Target: MGMT family protein from Neisseriales: MVSAATIKEAVYLVVAAIPSGHVMTYGDIAAMAGWPGRARMVGQLLGSLPEDTQLPWWRVVNAGRTISRRGLTGHDDLQRLILVEEGVTFETNHKIPLRYFYRPASVG
Starting binder, a nanobody, numbered sequentially along the chain: EVQLAESGGGLVEPGGSLRLSCAASGRTSRIIAMGWGRQAPGKQRELVATILSNGRTVYVDSVKGRFTISRDNAKNTVYLQMNSLKPEDTAVYYCNALSFDSSGDDDFSWGQGTQVTVSS

Predicted complex (target, then binder):
Amino acid sequence: MVSAATIKEAVYLVVAAIPSGHVMTYGDIAAMAGWPGRARMVGQLLGSLPEDTQLPWWRVVNAGRTISRRGLTGHDDLQRLILVEEGVTFETNHKIPLRYFYRPASVG
Amino acid sequence: EVQLAESGGGLVEPGGSLRLSCAASGRTSRIIAMGWGRQAPGKQRELVATILSNGRTVYVDSVKGRFTISRDNAKNTVYLQMNSLKPEDTAVYYCNALSFDSSGDDDFSWGQGTQVTVSS
Repeated sequence: MVSAATIKEAVYLVVAAIPSGHVMTYGDIAAMAGWPGRARMVGQLLGSLPEDTQLPWWRVVNAGRTISRRGLTGHDDLQRLILVEEGVTFETNHKIPLRYFYRPASVG
Repeated sequence: EVQLAESGGGLVEPGGSLRLSCAASGRTSRIIAMGWGRQAPGKQRELVATILSNGRTVYVDSVKGRFTISRDNAKNTVYLQMNSLKPEDTAVYYCNALSFDSSGDDDFSWGQGTQVTVSS
């Protein structure tokens, strides 16, 4: 039996490892943490981050490799602004090129 | 459940300066980013500057070198120093804050706005 605290710690370690200028999807993080198929759980765990968090939550993106184009939502626009500052260049179809996706060497 | 109150807007000539302030109240302990957006007449609201809880600042290219965001964590207040203002900076400026709620979802809040007009 694996506790929620153990899952939470594993997810946070994966997120902490994403370098500047790179991203991972929620699903990739779940799989790397040992829980493939649990992308929704990753989203919930990131939503519980403490106010003084150092974790790079903006480096986590959806499975479509996109960020919403709704300019009035706020969060999606902020995430894009931060990623552009880190050197990410979005494609004309608003997808993030695969070269920015972090793939740890130990992932099988 | 975060309330944001902006101040400091006004009318200024090109090349002038303004300092905007935004005070956050309510459930401020979960705020992980604060910043500013703006909306010019007939245009979509755009982000301008953000300061993250780790102190990192991010700017849209059109204001880099002219605008500076800063934060007083003790007062939950952010400031936007706007120098070398241009007519194209004319907009309603909105404070914003990203926070996480108790259920683990994010919550992005906007203030009511303060008018900045740059006109000769």
Structures and binding effects alike are computed here; none has been measured.

Researcher: Would Ile32Arg in CDR1 and Asn54Phe in CDR2 strengthen how the binder grips the target?

Modeller: Yes, the pair is predicted to strengthen binding, so both mutations are carried forward. Ile32 only packs against the target's Trp57. Arg32 keeps that contact, adds Leu49 and Thr53, and its side chain hydrogen-bonds to the backbone of Leu46, Gly47 and Leu49. Asn54 hardly meets the target's Gln54 and Trp58, while Phe54 packs against both. Probably a long polar side chain suits the exposed backbone, and an aromatic ring suits Trp58.

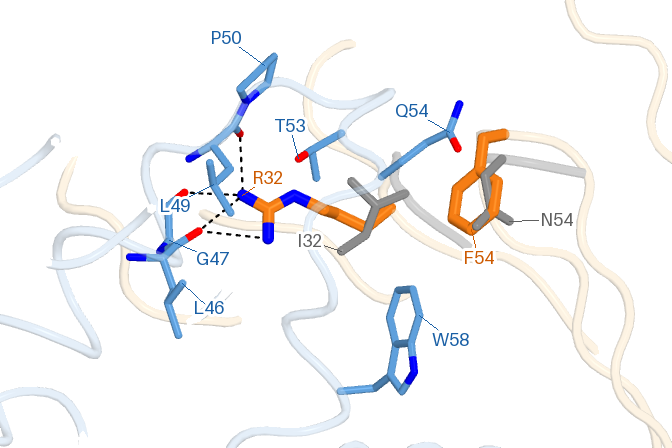
Close-up of Ile32Arg and Asn54Phe, with the old side chains gray, the new ones orange and target residues including Leu46, Gly47, Leu49, Gln54 and Trp58 blue. In every panel, a dashed line is a polar contact in that particular model; the discussion ignores those that don't recur across predictions.

Researcher: How do Arg32Lys and, in CDR3, Phe100Tyr look for binding?

Modeller: Poor; binding is predicted to deteriorate, and the best design so far stays as it was. Lys32 keeps only Trp57, losing the hydrogen bonds to the target's backbone. Tyr100 actually gains contacts: Phe100 touches just Gly47, whereas Tyr100 also reaches Leu46 and Leu49 and hydrogen-bonds to the backbone of Leu46. The likely reason is that lysine's positive charge doesn't replace arginine's several hydrogen bonds.

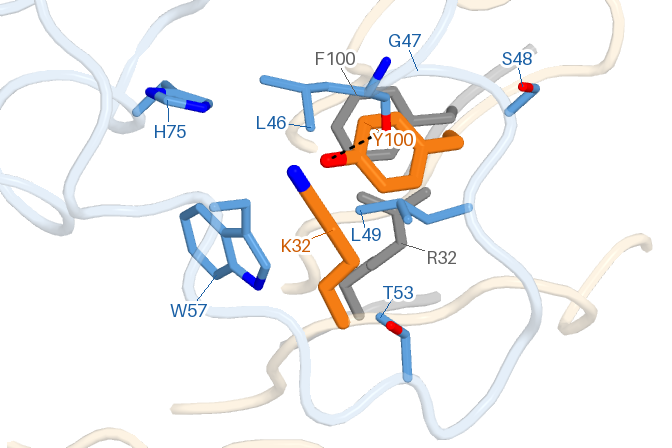
Close-up of Arg32Lys and Phe100Tyr beside target residues Leu46, Gly47, Leu49 and Trp57.

Researcher: Say we engineered Phe100Trp and Asp106Gln, both in CDR3, into the binder. Gain, loss, or no real change in binding?

Modeller: Gain, and a large one by prediction; both mutations join the best design so far. Phe100 packs on Gly47 alone. Trp100 covers the target's Tyr26, Leu46, Gly47 and Trp57, and its side chain hydrogen-bonds to the backbone of Gly43. Asp106 bonds to His75; Gln106 bonds to Tyr26 and Arg69 instead. The larger aromatic surface plausibly helps, but the two mutations can't be separated here.

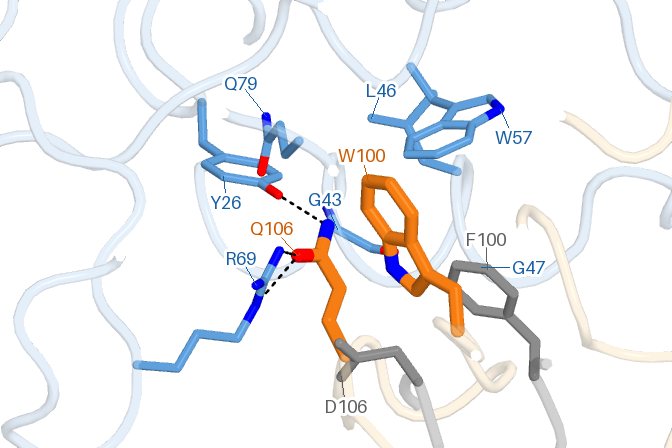
Close-up of Phe100Trp and Asp106Gln among target residues Tyr26, Gly43, Leu46, Trp57 and Arg69.

Researcher: Would Ala33Val in CDR1, with Phe54Asn in CDR2, strengthen how the binder grips the target?

Modeller: No, the grip is predicted to weaken severely, so neither is kept. In the best design so far, Ala33 packs on the target's Trp57 and Leu78, and Phe54 on Asp52, Gln54 and Trp58. With both mutations the model settles on no reliable placement, so there are no new contacts to interpret. Losing the aromatic ring at 54 may contribute, but the cause stays open.

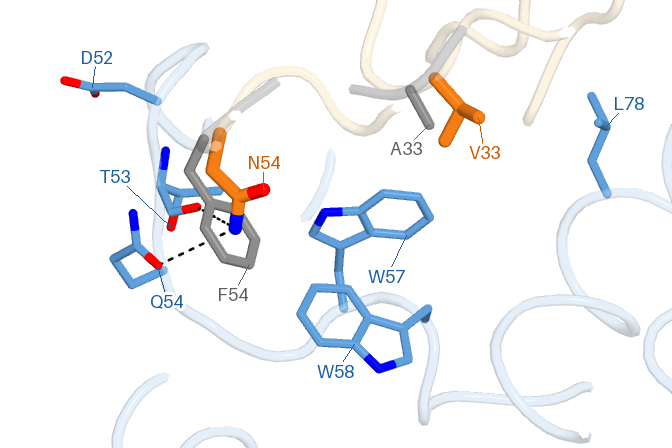
Close-up of Ala33Val and Phe54Asn near target residues Asp52, Gln54, Trp57, Trp58 and Leu78.

Researcher: How do Leu98Ala and Ser103Phe, both in CDR3, look for binding?

Modeller: Very poor; binding is predicted to deteriorate sharply, and the mutations are dropped. Leu98 packs on the target's Trp57 and Leu78, but Ala98 reaches only Leu78. Ser103 has little contact to lose, and Phe103 adds just a hydrogen bond from its own backbone to Arg40. The smaller side chain at 98 probably leaves hydrophobic surface uncovered.

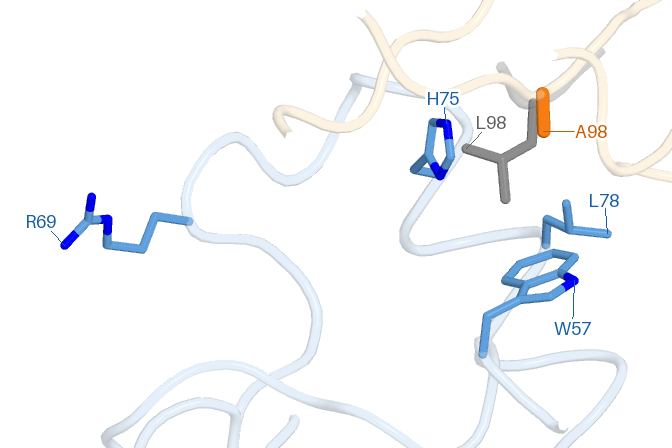
Close-up of Leu98Ala near target residues Trp57, Arg69, His75 and Leu78.

Researcher: Say we engineered Arg32Phe and Phe54Arg into the binder. Gain, loss, or no real change in binding?

Modeller: Loss, predicted to be large; the best design so far is unchanged. Phe32 still packs on the target's Leu49, Thr53 and Trp57, but Arg32's backbone hydrogen bonds and its contact with Glu51 go. Arg54 bonds to the backbone of Asp52, yet gives up Trp58. A likely factor is that Phe32 cannot make the polar contacts Arg32 makes.

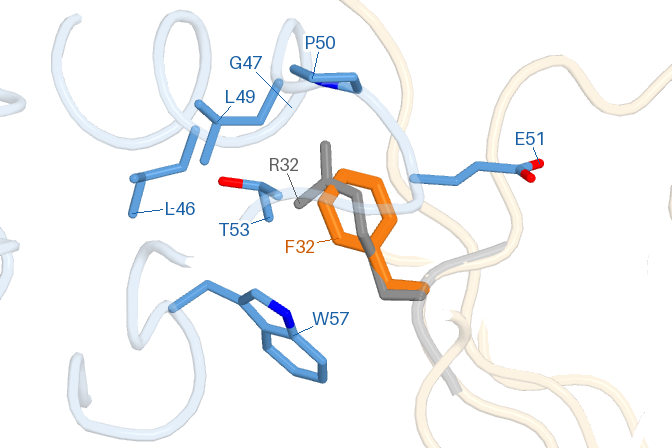
Close-up of Arg32Phe near target residues Leu46, Gly47, Leu49, Glu51 and Trp57.

Researcher: Would Arg30His in CDR1 and Trp100Arg in CDR3 strengthen how the binder grips the target?

Modeller: No, it is predicted to weaken the grip, and neither mutation is kept. His30 trades a hydrogen bond to the backbone of Gly47 for contact with Glu51. Arg100 forms a salt bridge with Glu51 but abandons Tyr26, Leu46, Gly47 and Trp57. The whole pose shifts, and Arg32 loses contacts too. It seems a new charge pair doesn't make up for the lost aromatic packing.

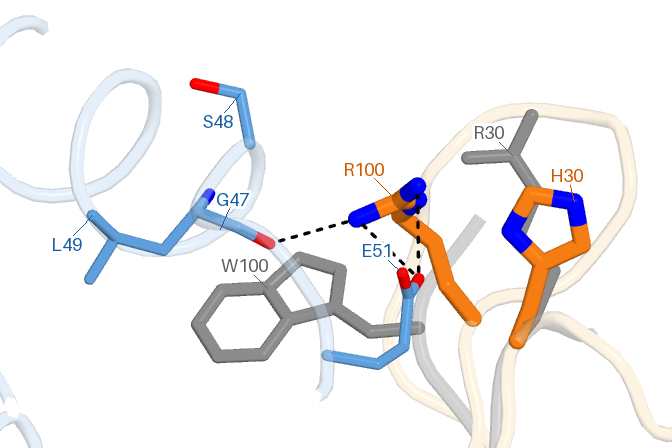
Close-up of Arg30His and Trp100Arg, the old binder laid onto the new pose, near target residues Gly47, Ser48, Leu49 and Glu51.

Researcher: How do Phe54Thr and Val58Asn, both in CDR2, look for binding?

Modeller: Poor; binding is predicted to deteriorate, so the best design so far stands. Thr54 touches only Asp52, without Phe54's contacts to Gln54 and Trp58. Val58 packs on the target's Leu81, Ile82 and Glu85; Asn58 loses Leu81. A polar side chain probably fits that greasy patch less well, though the loss can't be assigned to either mutation.

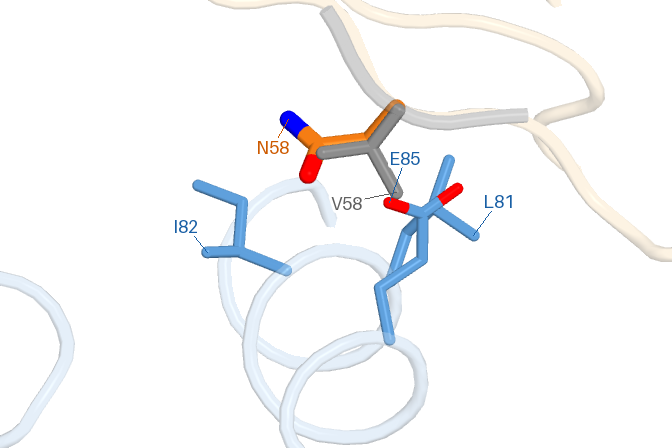
Close-up of Val58Asn near target residues Leu81, Ile82 and Glu85.

Researcher: Say we engineered Gly104Leu and Gln106Arg, both in CDR3, into the binder. Gain, loss, or no real change in binding?

Modeller: Loss, according to the prediction, and both are set aside. Gly104 makes little contact, while Leu104 packs on Tyr26, Ala39, Arg40 and Gly43. Arg106 gives up Gln106's bonds to Tyr26 and Arg69 for new ones to Gln79 and the backbone of Ile67. More contacts don't bring a better result here. One possible reason is that a positive Arg106 suits the neighbourhood of the target's Arg69 less than neutral glutamine does.

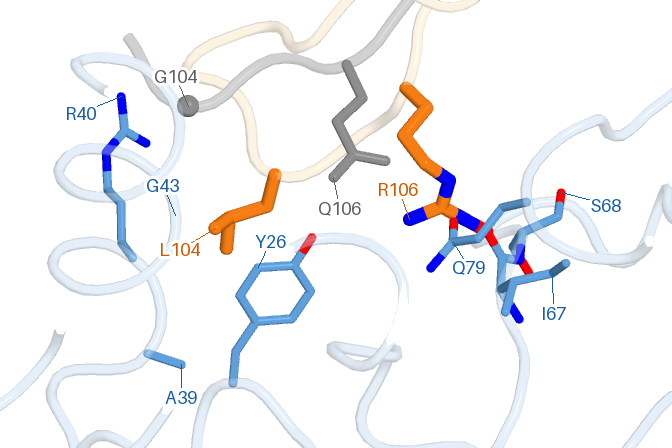
Close-up of Gly104Leu and Gln106Arg near target residues Tyr26, Arg40, Gly43, Ile67 and Gln79.

Researcher: Would Gly104Arg with Gln106Phe strengthen how the binder grips the target?

Modeller: No, the model expects a much weaker grip, and the best design so far remains. Arg104 gains only a hydrogen bond from its own backbone to Tyr26. Phe106 packs on Trp57 and Gln79 but loses both of Gln106's hydrogen bonds. Replacing a polar side chain with one that cannot make those bonds may be part of the cost.

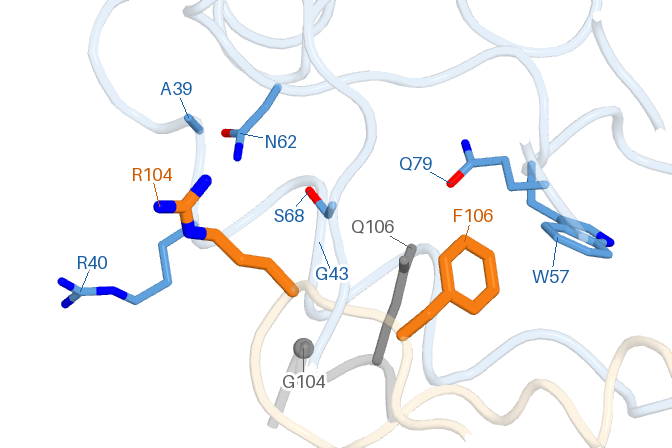
Close-up of Gly104Arg and Gln106Phe near target residues Arg40, Gly43, Trp57 and Gln79.

Researcher: How do Arg32Tyr and Trp100Glu look for binding?

Modeller: Very poor; binding is predicted to deteriorate greatly, and neither is adopted. Tyr32 keeps a hydrogen bond to the backbone of Leu49 but loses those to Leu46 and Gly47, along with Trp57. Glu100 has only slight contact with Ser48 and Leu49, and the pose shifts. Swapping a large aromatic for a small charged side chain likely strips away much of the packing.

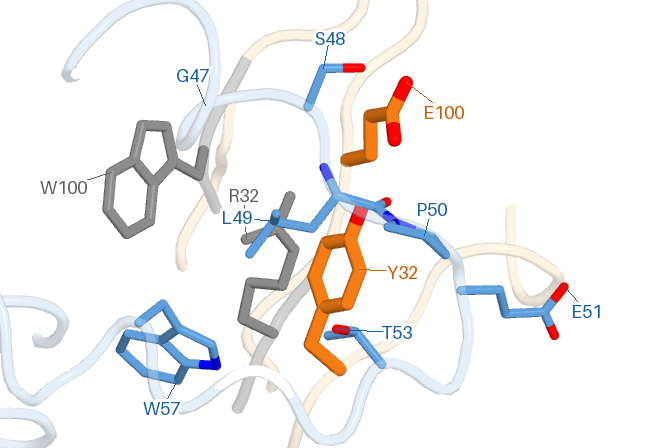
Close-up of Arg32Tyr and Trp100Glu near target residues Gly47, Ser48, Leu49, Glu51 and Trp57.

Researcher: Say we engineered Arg32Gln and, in CDR2, Thr50Val into the binder. Gain, loss, or no real change in binding?

Modeller: Loss, and a large one by prediction; the best design so far is kept. Gln32 holds one hydrogen bond, to the backbone of Leu49, and packs only on Trp57. Val50 retains Leu78 and Ile82 and adds Leu81. Gln32, shorter and uncharged, probably cannot cover what Arg32 does, including the acidic Glu51.

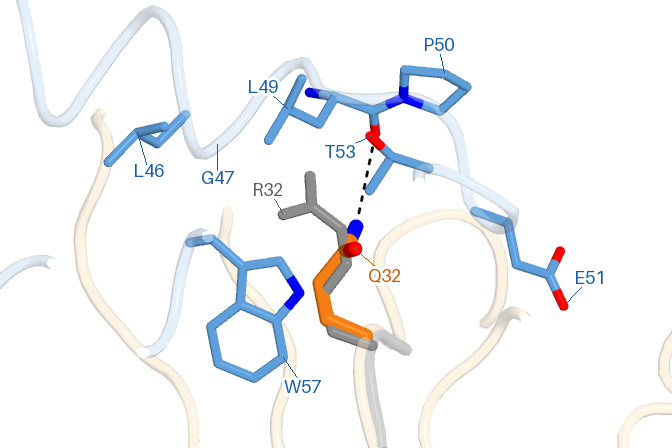
Close-up of Arg32Gln near target residues Leu46, Gly47, Leu49, Glu51 and Trp57.

Researcher: Would Arg32Lys, this time with Phe108Leu in CDR3, strengthen how the binder grips the target?

Modeller: No, it is predicted to weaken the grip, so both are rejected. Lys32 now keeps all of Arg32's packing, but only one of its three backbone hydrogen bonds, the one to Leu49. Leu108 still packs on Asp77 and Leu78, as Phe108 does. Trp100 also loses Tyr26 and its bond to Gly43. Fewer hydrogen bonds at 32 may again matter, though the changes around Trp100 cloud the picture.

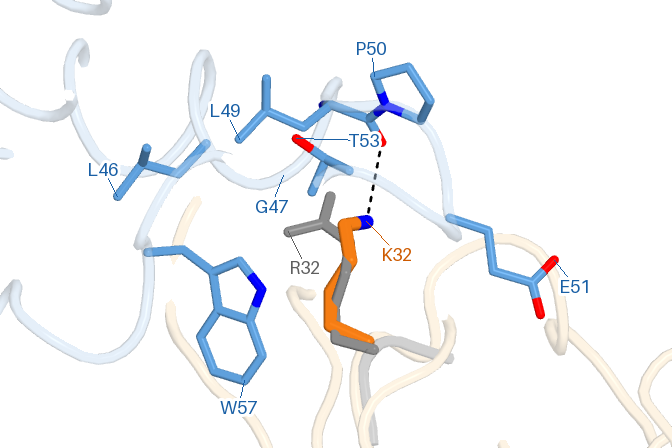
Close-up of Arg32Lys near target residues Leu46, Gly47, Leu49, Glu51 and Trp57.

Researcher: How do Arg32Ile and Val58Asn look for binding?

Modeller: Very poor; binding is predicted to deteriorate badly, leaving the best design so far in place. The model finds no dependable placement for this version, so its contacts can't explain the result. What is at stake is Arg32's hydrogen bonding and Val58's packing on Leu81, Ile82 and Glu85. Isoleucine has no polar group in its side chain to replace the former.

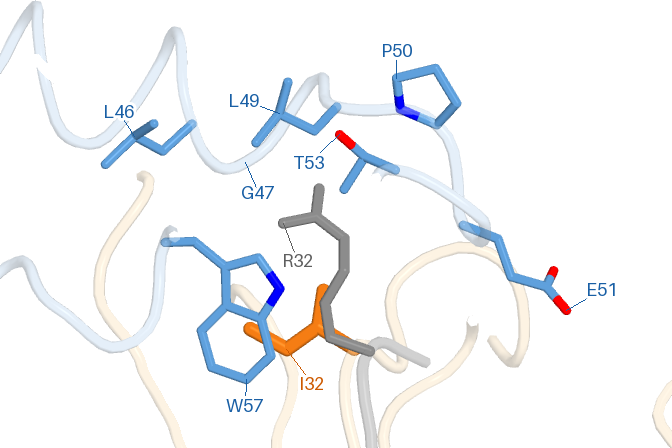
Close-up of Arg32Ile near target residues Leu46, Gly47, Leu49, Glu51 and Trp57.

Researcher: Say we engineered Ser53Arg in CDR2 and Ser99Arg in CDR3 into the binder. Gain, loss, or no real change in binding?

Modeller: Gain, the model predicts, and both mutations are carried forward. Ser53 packs on Glu51; Arg53 also touches Asp52 and forms a salt bridge with Glu51. Neither Ser99 nor Arg99 makes a steady contact with the target. Opposite charges at 53 offer a plausible reason, even though the binder's Arg71 loses its own salt bridge with Glu51.

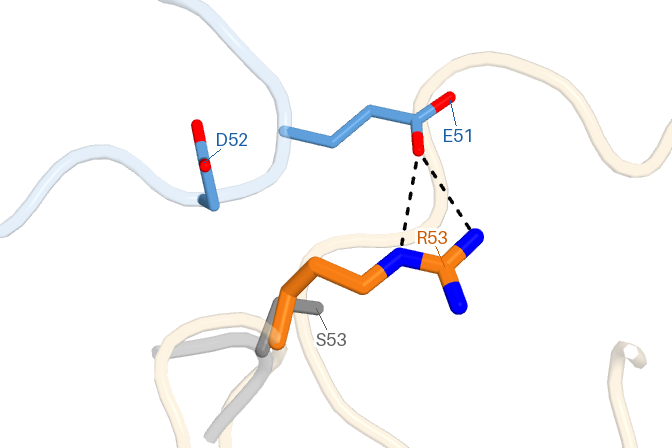
Close-up of Ser53Arg near target residues Glu51 and Asp52.

Researcher: Would Arg53Ser and Trp100Phe strengthen how the binder grips the target?

Modeller: No, the grip is predicted to weaken greatly, and both are discarded. Ser53 still packs on Glu51 and bonds to its backbone, but the salt bridge and Asp52 are lost. Phe100 keeps Leu46, Gly47 and Trp57, without Tyr26 or the hydrogen bond to Gly43's backbone. Lost charge pairing and a smaller aromatic could both contribute.

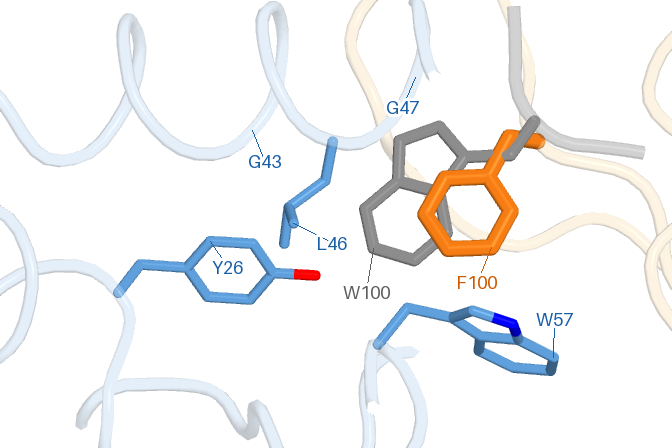
Close-up of Trp100Phe near target residues Tyr26, Gly43, Leu46, Gly47 and Trp57.

Researcher: How do Phe54Thr and Ser103Thr look for binding?

Modeller: Unremarkable, with binding predicted to stay about the same, so the best design so far is retained. Thr54 packs on Asp52 but leaves Gln54 and Trp58. Residue 103 makes only marginal contact with Gln44 either way. The contacts don't explain why losing the ring costs so little.

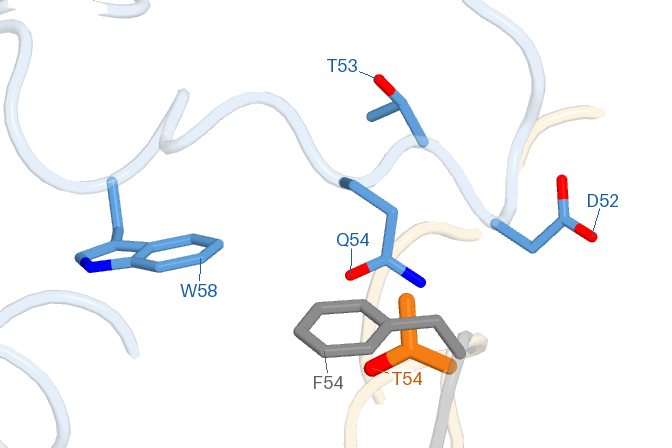
Close-up of Phe54Thr near target residues Asp52, Gln54 and Trp58.

Researcher: Which design is the overall best, then?

Modeller: The one that gained Ser53Arg and Ser99Arg. It also carries Ile32Arg, Asn54Phe, Phe100Trp and Asp106Gln, and is predicted to bind far better than the start.

Final binder: EVQLAESGGGLVEPGGSLRLSCAASGRTSRIRAMGWGRQAPGKQRELVATILRFGRTVYVDSVKGRFTISRDNAKNTVYLQMNSLKPEDTAVYYCNALRWDSSGDQDFSWGQGTQVTVSS

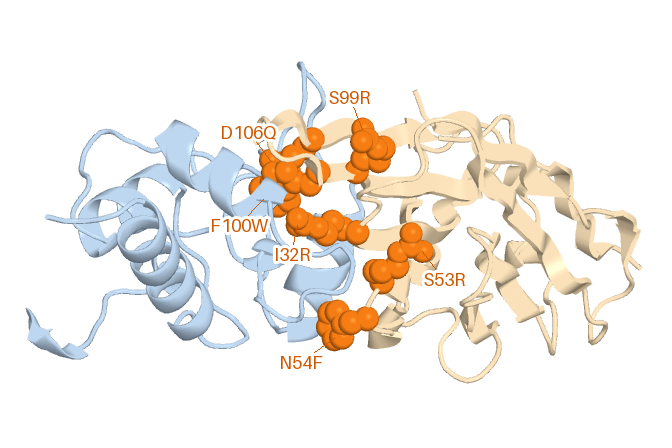
The whole final complex, target pale blue and binder pale orange, with the side chains that differ from the start shown as orange spheres.

Researcher: What does this target want from a binder?

Modeller: The predictions favor arginine at 32, where it reaches the backbone of Leu46, Gly47 and Leu49. Lysine, glutamine, tyrosine, phenylalanine and isoleucine all appear in losing designs, though always beside another mutation. At 100 they favor tryptophan, packed among Tyr26, Leu46, Gly47 and Trp57; phenylalanine, arginine and glutamate do worse in combination.

Near Glu51 and Asp52, a positive side chain at 53 looks useful. At 106, neutral, polar glutamine does better than arginine or phenylalanine in the pairs tried. Leucine at 98 and valine at 58 cover the hydrophobic patch around Trp57, Leu78, Leu81 and Ile82, so trimming the first or making the second polar is best avoided. Position 54 is less settled: phenylalanine arrives with a gain, yet threonine is predicted to do about as well in one pairing.

Extra contacts alone are a poor guide: several losing designs gain some. The safer course is to keep the Arg32 and Trp100 contacts intact while changing anything else.